The starting design is a 63-residue minibinder that lays two helices against bile-acid 7-alpha-dehydratase from Mycobacteriaceae. All structures and binding outcomes here are predictions, with no experimental measurements behind them.

Target sequence: MSDPTEPTTWDEIEAVRQLKARYFRHLDTKDWEAWRDLFADDVVGTFDNAVATEGADAAGQTWVGVDELVTSIRGVLEGCTTVHHGHTPEIVLESPTTATGIWAMADIVDFPGGHTLTGAGHYHETYTKTAGQWRIQSIHLTRTRMAFTQAEGAHAHLG

Starting binder: MKLTKKEEIIEQMIIVIEIAIDYVKYYKENGDDDDDSKKLLSGAIKFFYRQFLALYKQLQSLQ

Backbone model:
């Protein structure tokens, strides 16, 4: 019979769910310091640039280390309005301090100048618990949809 | 109007270029003249360059 003061498996799964909820919120509100704190220092992130099912390899961009990851994502998103939503996670505790997760996701990114990315895919993630805190150890975003559009009535100008 | 698959990919490549140009304008108007702002712009430009390359590879796969 488990000690009622110790985290249960469900407490740990909930903690990972809340970690990812903070990932989305801090990203979309551009709280880069709080967002940075969600990752292991040696995080590896890969974000695919294309849908793999279109007959070409879905080449992704890979960043190693939390500073490189955060600086790179901030550079792309600082001037944007974004919506990143994750859903229906499949979370597995692999040990007391390690877990994996697969999240369905959808996003909207409104770029400076009026263009929009609308996309969907899955996050494939690993998590590690250090000093009582879960952090993202690896993140790989795969894509089932990536579409760039121009907002109606907006046109890019050179000049 | 209905575009071919190749024409759709070319349109996406053009949009990515337009976005990259808009980023140069954004950081010119809103960035500081310091190393952090230059890193952010450089990162954004590299991101869109790689996005453009991914689309180009998709275009090539249709030939």

On the binder's first helix, Q12, I15, V16 and I19 gather around target F148, E18 hydrogen-bonds to target H115, and Y23 and Y27 hydrogen-bond to the target backbone at V76 and G75. On the second helix, L40 and F47 rest against the target helix running through T71 and V76, while Q51 reaches the target loop at N49. Each step mutates the reference, meaning the best design so far, and mutations always refer to binder residues.

Step 1. What does E18→M/L40→D/A54→N do to the starting design?

Result: Predicted affinity decreases, and the start remains the reference. M18 still touches target H115 but cannot keep glutamate's hydrogen bond. D40 gains a salt bridge to target R74 while losing leucine's contact with T71, and N54 shifts from target N49 to A50. The new charge pair apparently does not repay the losses, though no single mutation can be blamed.

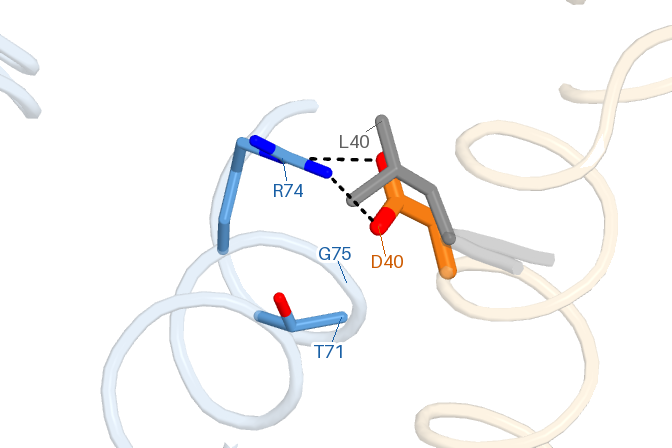
L40→D beside target T71, R74 and G75, with the old side chain in gray, the new one in orange and target residues in blue. Throughout, dashed lines are the polar contacts of just the one model drawn; a bond that most other predictions lack is treated as absent in the text.

Step 2. How does L55→F, on the second helix, fare?

Result: It is predicted to improve binding and joins the reference. Leucine has no lasting contact with the target, whereas phenylalanine reaches target F148. The larger ring probably extends the hydrophobic cluster that the first helix forms there. Binder I15 also picks up target Q150, and binder F47 picks up target Q61.

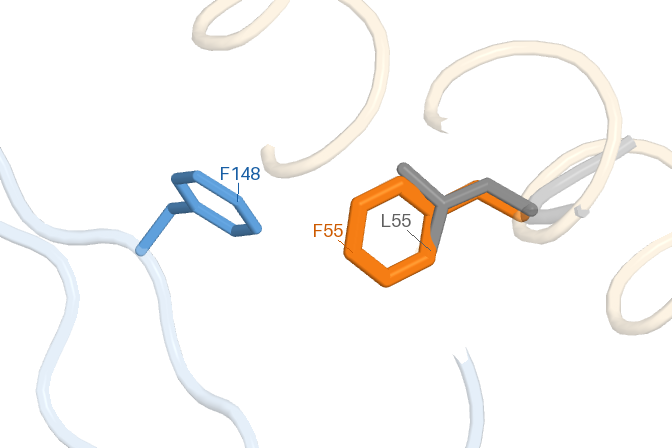
L55→F beside target F148.

Step 3. What follows from D22→M/Y23→R/F47→R?

Result: The variant ranks far worse and is dropped. In the reference, D22 lies against target P112 and G113, Y23 against target V76, F111 and P112, and F47 against target Q61, W63 and V76. The variant cannot be placed reliably, so its contacts are unknown. Replacing aromatic rings with charged arginines on this largely nonpolar surface is a plausible cause.

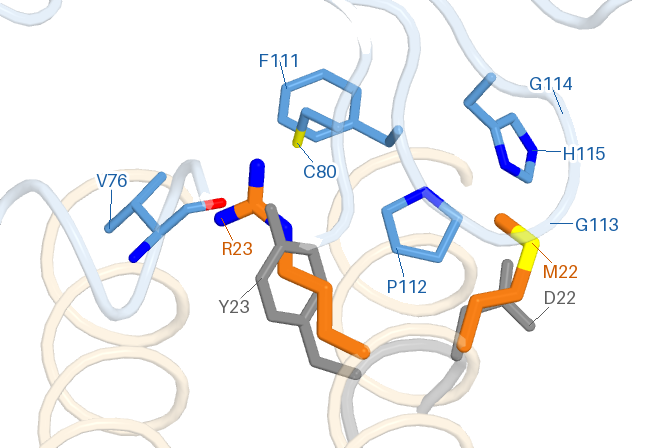
Y23→R/D22→M laid onto the earlier design's pose, near target V76, F111, P112 and G113.

Step 4. What happens with Q12→M, on the first helix?

Result: This mutation is expected to hurt and is not kept. Methionine still lies against target F148 but lacks the amide that hydrogen-bonds to that residue's backbone. Binder I15 also loses target T149 and Q150, suggesting that the bond helps align the helix with this target strand.

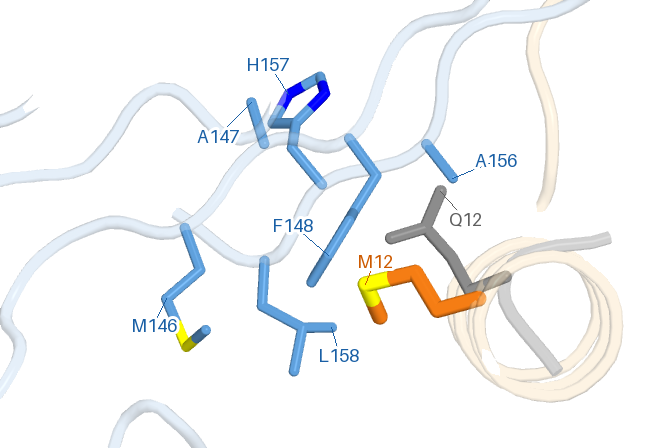
Q12→M near target M146, A147 and F148.

Step 5. Where does the aromatic exchange Y23→F/Y27→W rank?

Result: It ranks far worse, leaving the reference as it is. The tyrosine hydrogen bonds to the backbone of target V76 and G75 disappear. F23 sits on those residues but leaves target F111 and P112, and W27 only grazes target G75. Binder F47 loses target Q61 as well. Aromatic character alone seems insufficient to preserve this arrangement.

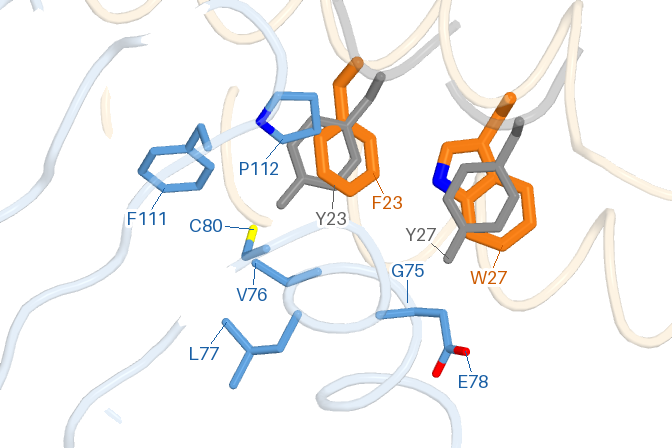
Y23→F/Y27→W with target G75, V76, F111 and P112.

Step 6. What about Y23→D alone?

Result: It underperforms in silico and is set aside. The short aspartate loses the hydrogen bond to target V76 and only brushes the surface that the ring covered. Farther along the helix, binder Q12 loses its hold on target F148. The likely cost is lost packing, along with a charge placed beside nonpolar groups.

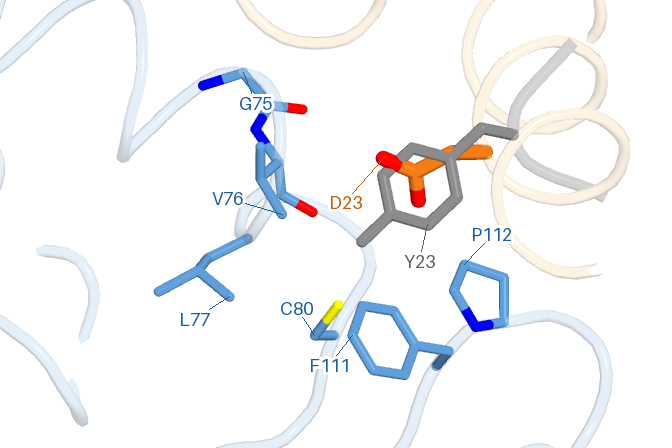
Y23→D near target G75, V76, F111 and P112.

Step 7. How does Y26→T/A54→L/K57→N compare with the reference?

Result: The combination is predicted to impair binding and is discarded. L54 makes fuller contact with target N49, but T26 gives up tyrosine's contact with target G79 and P112, and N57 loses a faint touch on target D57. Binder Y27 also loses its hydrogen bond. Threonine may be too short to span these loops, although its effect is not isolated.

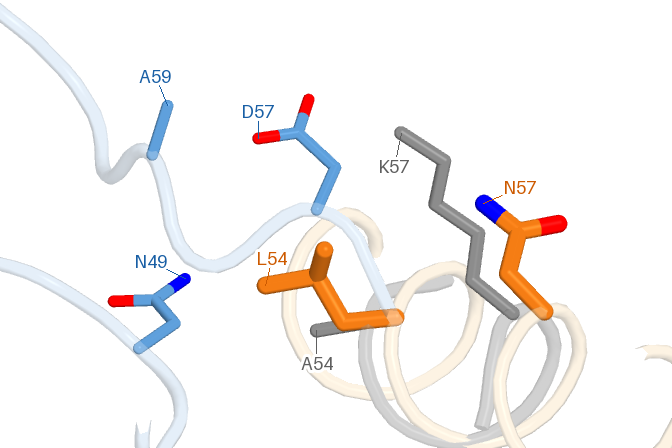
A54→L/K57→N with target N49, D57 and A59.

Step 8. What is the effect of I15→L/Y26→F/Q51→R?

Result: Predicted affinity decreases sharply, so the reference stands. L15 loses target H115, while F26 keeps tyrosine's partners. R51 retains the hydrogen bond to the backbone of target N49 and adds target A50 and M146, but binder F47 comes away from target Q61 and W63. The bulky arginine may unsettle the second helix, a reminder that local gains can accompany losses elsewhere.

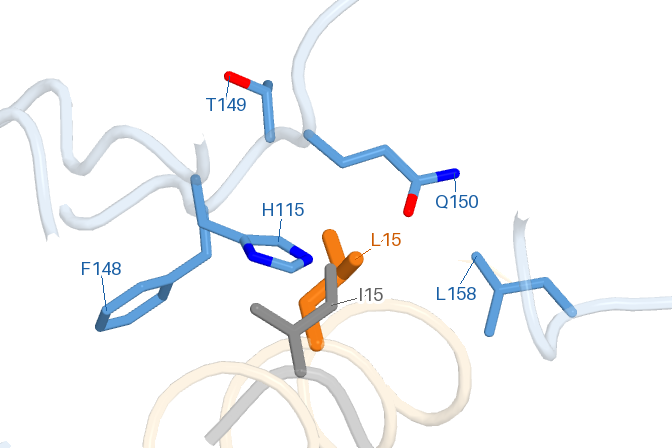
I15→L among target H115, F148, T149 and Q150.

Step 9. What comes of D36→E/G43→A, on the second helix?

Result: The pair is expected to help and is carried forward. Neither original residue engages the target consistently. Glutamate, one carbon longer than aspartate, reaches a salt bridge with target R74, and alanine's methyl group lightly touches target T71 and S72. Alanine also favors a helix more than glycine does, so either mutation could contribute.

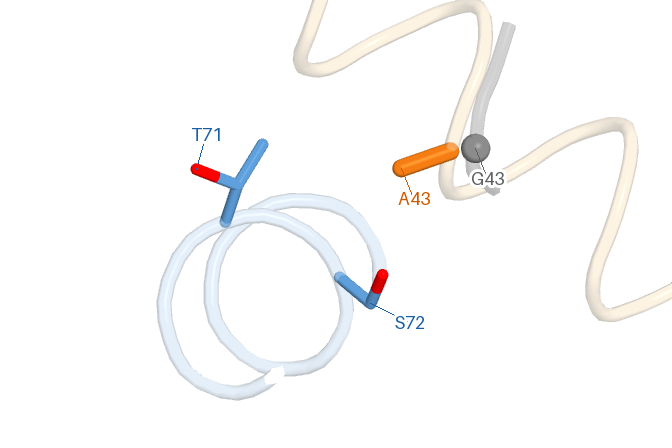
G43→A beside target T71 and S72.

Step 10. How does the design respond to Y27→F?

Result: It ranks worse, and tyrosine stays. Removing only the hydroxyl eliminates the hydrogen bond to the backbone of target G75, and the remaining ring finds no stable contact. Binder F48 also loses target V76. Glycine leaves its backbone accessible, and the hydroxyl appears to be what ties this side chain to it.

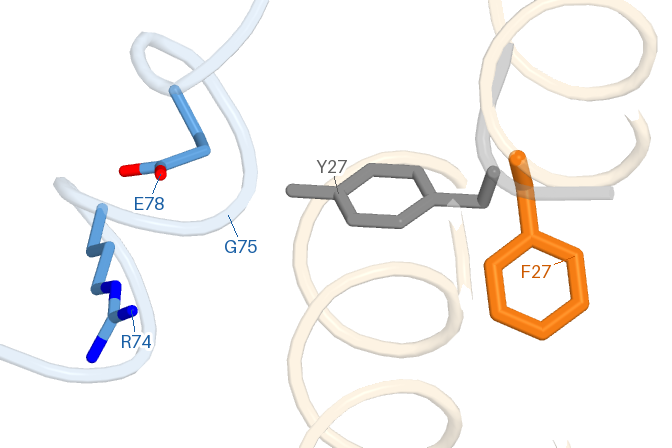
Y27→F near target R74, G75 and E78.

Step 11. What does Y23→T/Y26→W/Q51→V bring?

Result: It outperforms the reference in silico and replaces it. T23 gives up the hydrogen bond to target V76 and only skims P112. Binder V51 still touches target N49, without glutamine's hydrogen bond. Meanwhile, W26 covers target E78 in addition to G79 and P112. Its broad indole ring may outweigh the losses, but the mutations are not tested separately. In this combination, the hydrogen bonds from binder positions 23 and 51 are dispensable.

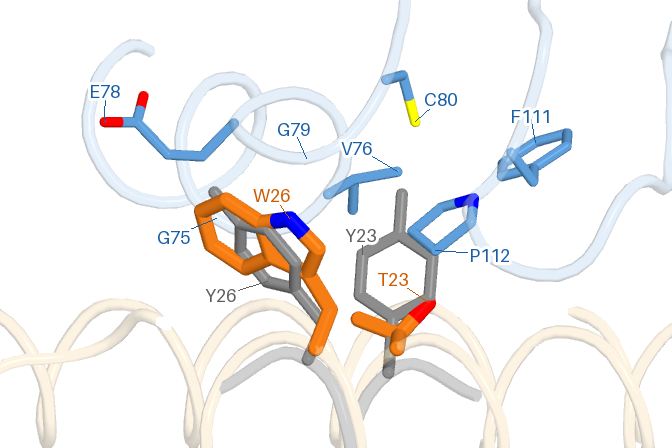
Y26→W/Y23→T with target V76, E78, G79 and P112.

Step 12. Where does R50→K leave the design?

Result: Predicted affinity is essentially unchanged, and the reference keeps arginine. Both side chains are long and positively charged, and both lie against target Q61. That contact does not seem to depend on arginine's guanidinium group.

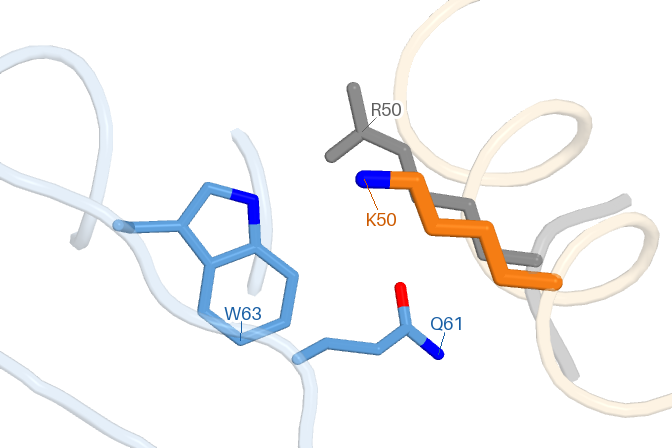
R50→K beside target Q61 and W63.

Step 13. How does E11→A/Y27→N/L40→F perform?

Result: It underperforms in silico and is not adopted. Binder position 11 has no regular partner before or after, and F40 meets target T71, R74 and G75 just as leucine does. N27 loses the hydrogen bond to target G75, and binder A44 loses contact with the same glycine. These losses may outweigh a new salt bridge between binder K57 and target D57.

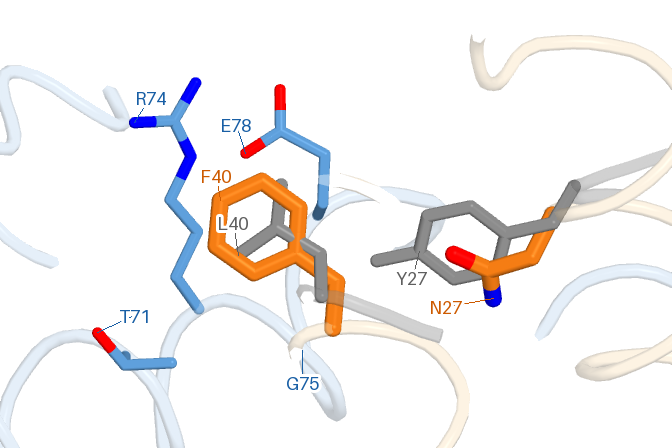
L40→F/Y27→N with target T71, R74, G75 and E78.

Step 14. What happens with K5→R/V24→T/R50→G/S61→A?

Result: Predicted affinity increases, making this the new reference. G50 trades side-chain contact with target Q61 for a hydrogen bond from its own backbone to target N49. A61 settles against target G55, which serine only grazed, and binder Q58 gains a hydrogen bond to the backbone of target V51. Neither R5 nor T24 holds a target contact, so a closer fit of the second helix against this target loop is a reasonable explanation.

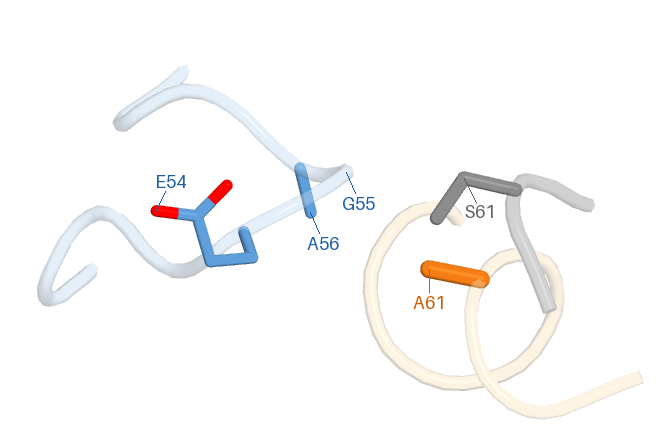
S61→A beside target E54, G55 and A56.

Step 15. What is the outcome of E18→A/Y27→N?

Result: The pair is expected to hurt, and neither mutation is kept. A18 loses the hydrogen bond to target H115 and most of the contact. N27 does hydrogen-bond to the backbone of target G75 this time, but lacks the ring's packing, and binder K39 and A43 lose target T71. Preserving the bond at position 27 is apparently not enough when both side chains shrink.

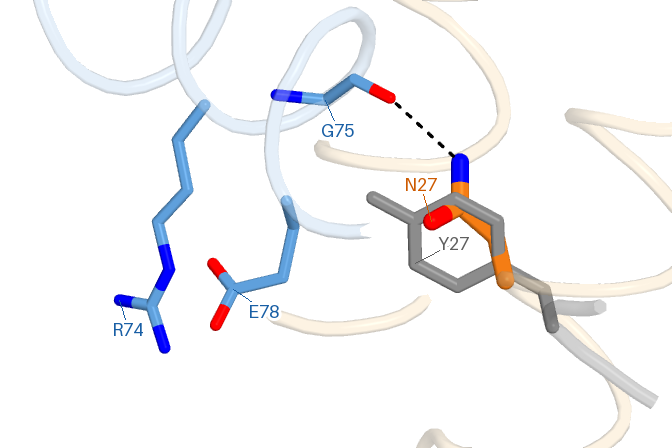
Y27→N near target R74, G75 and E78.

Step 16. How about W26→Q/A44→E?

Result: This is predicted to impair binding severely, and the reference is retained. Q26 keeps target P112 but loses E78 and G79. Where alanine fits against target G75 and V76, E44 makes only marginal contact. Both the loss of the broad ring and the arrival of a charge in a snug, nonpolar spot could be responsible.

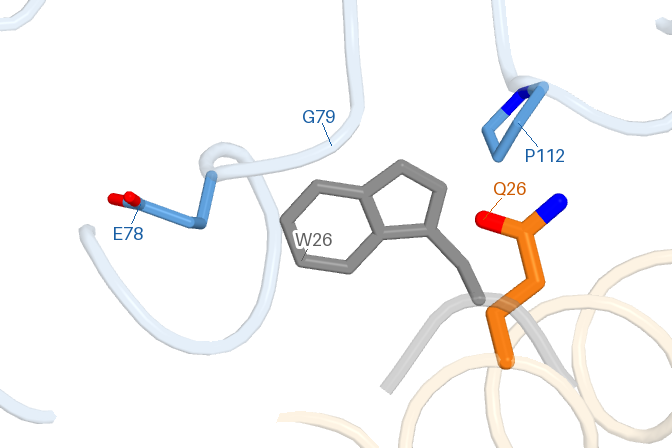
W26→Q with target E78, G79 and P112.

Step 17. What does E29→Q/V51→L do?

Result: The variant ranks about the same and is not taken forward. Binder position 29 has no persistent target contact in either form. L51 touches target N49 and F148 as valine does, suggesting room for either aliphatic side chain. Some contacts lapse elsewhere, including binder Q58's hydrogen bond, and the contacts do not explain why this costs so little.

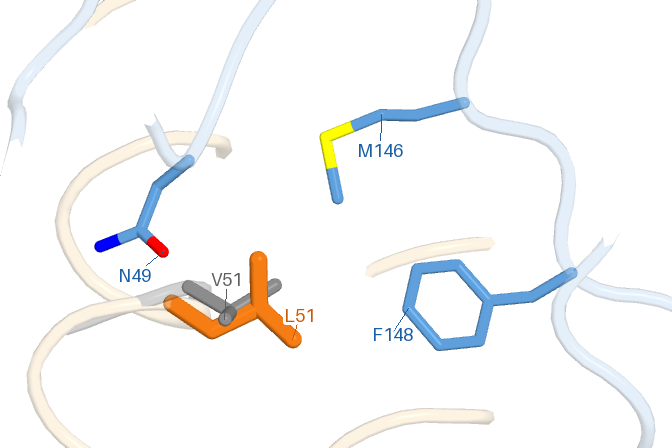
V51→L among target N49, M146 and F148.

The best design overall is the one from step 14, which ranks far better than the start and has a confidently predicted interface. It carries K5→R/Y23→T/V24→T/Y26→W/D36→E/G43→A/R50→G/Q51→V/L55→F/S61→A.

Final binder: MKLTRKEEIIEQMIIVIEIAIDTTKWYKENGDDDDESKKLLSAAIKFFYGVFLAFYKQLQALQ

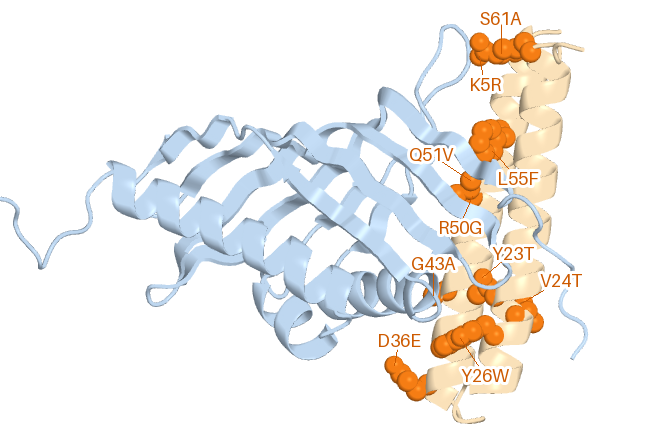
The whole final complex, with the target in pale blue, the binder in pale orange and side chains that differ from the start as orange spheres.

The predictions favor a binder that surrounds target F148 and F111 with hydrophobic side chains: I15, V16, I19, F48, valine or leucine at 51, and F55, whose benefit is seen in isolation. They also favor polar groups that reach the target backbone, most clearly binder Q12 to target F148 and binder Y27 to target G75. Evidence from combined mutations supports binder E18 against target H115, a broad ring such as W26 across target E78, G79 and P112, and F47 against target W63 and V76.

Elsewhere on the second helix, the better-ranked designs keep leucine at 40 and use small residues where the target comes close, namely A43, A44, G50 and A61, though none is tested alone. The salt bridge from binder E36 is absent from the final interface, so it is a doubtful anchor. The predictions argue against charges at binder positions 23, 44 and 47 near target V76, against shrinking the ring at 26, and against exchanging the hydrogen-bonding side chains at 12 and 27 for nonpolar ones of similar size.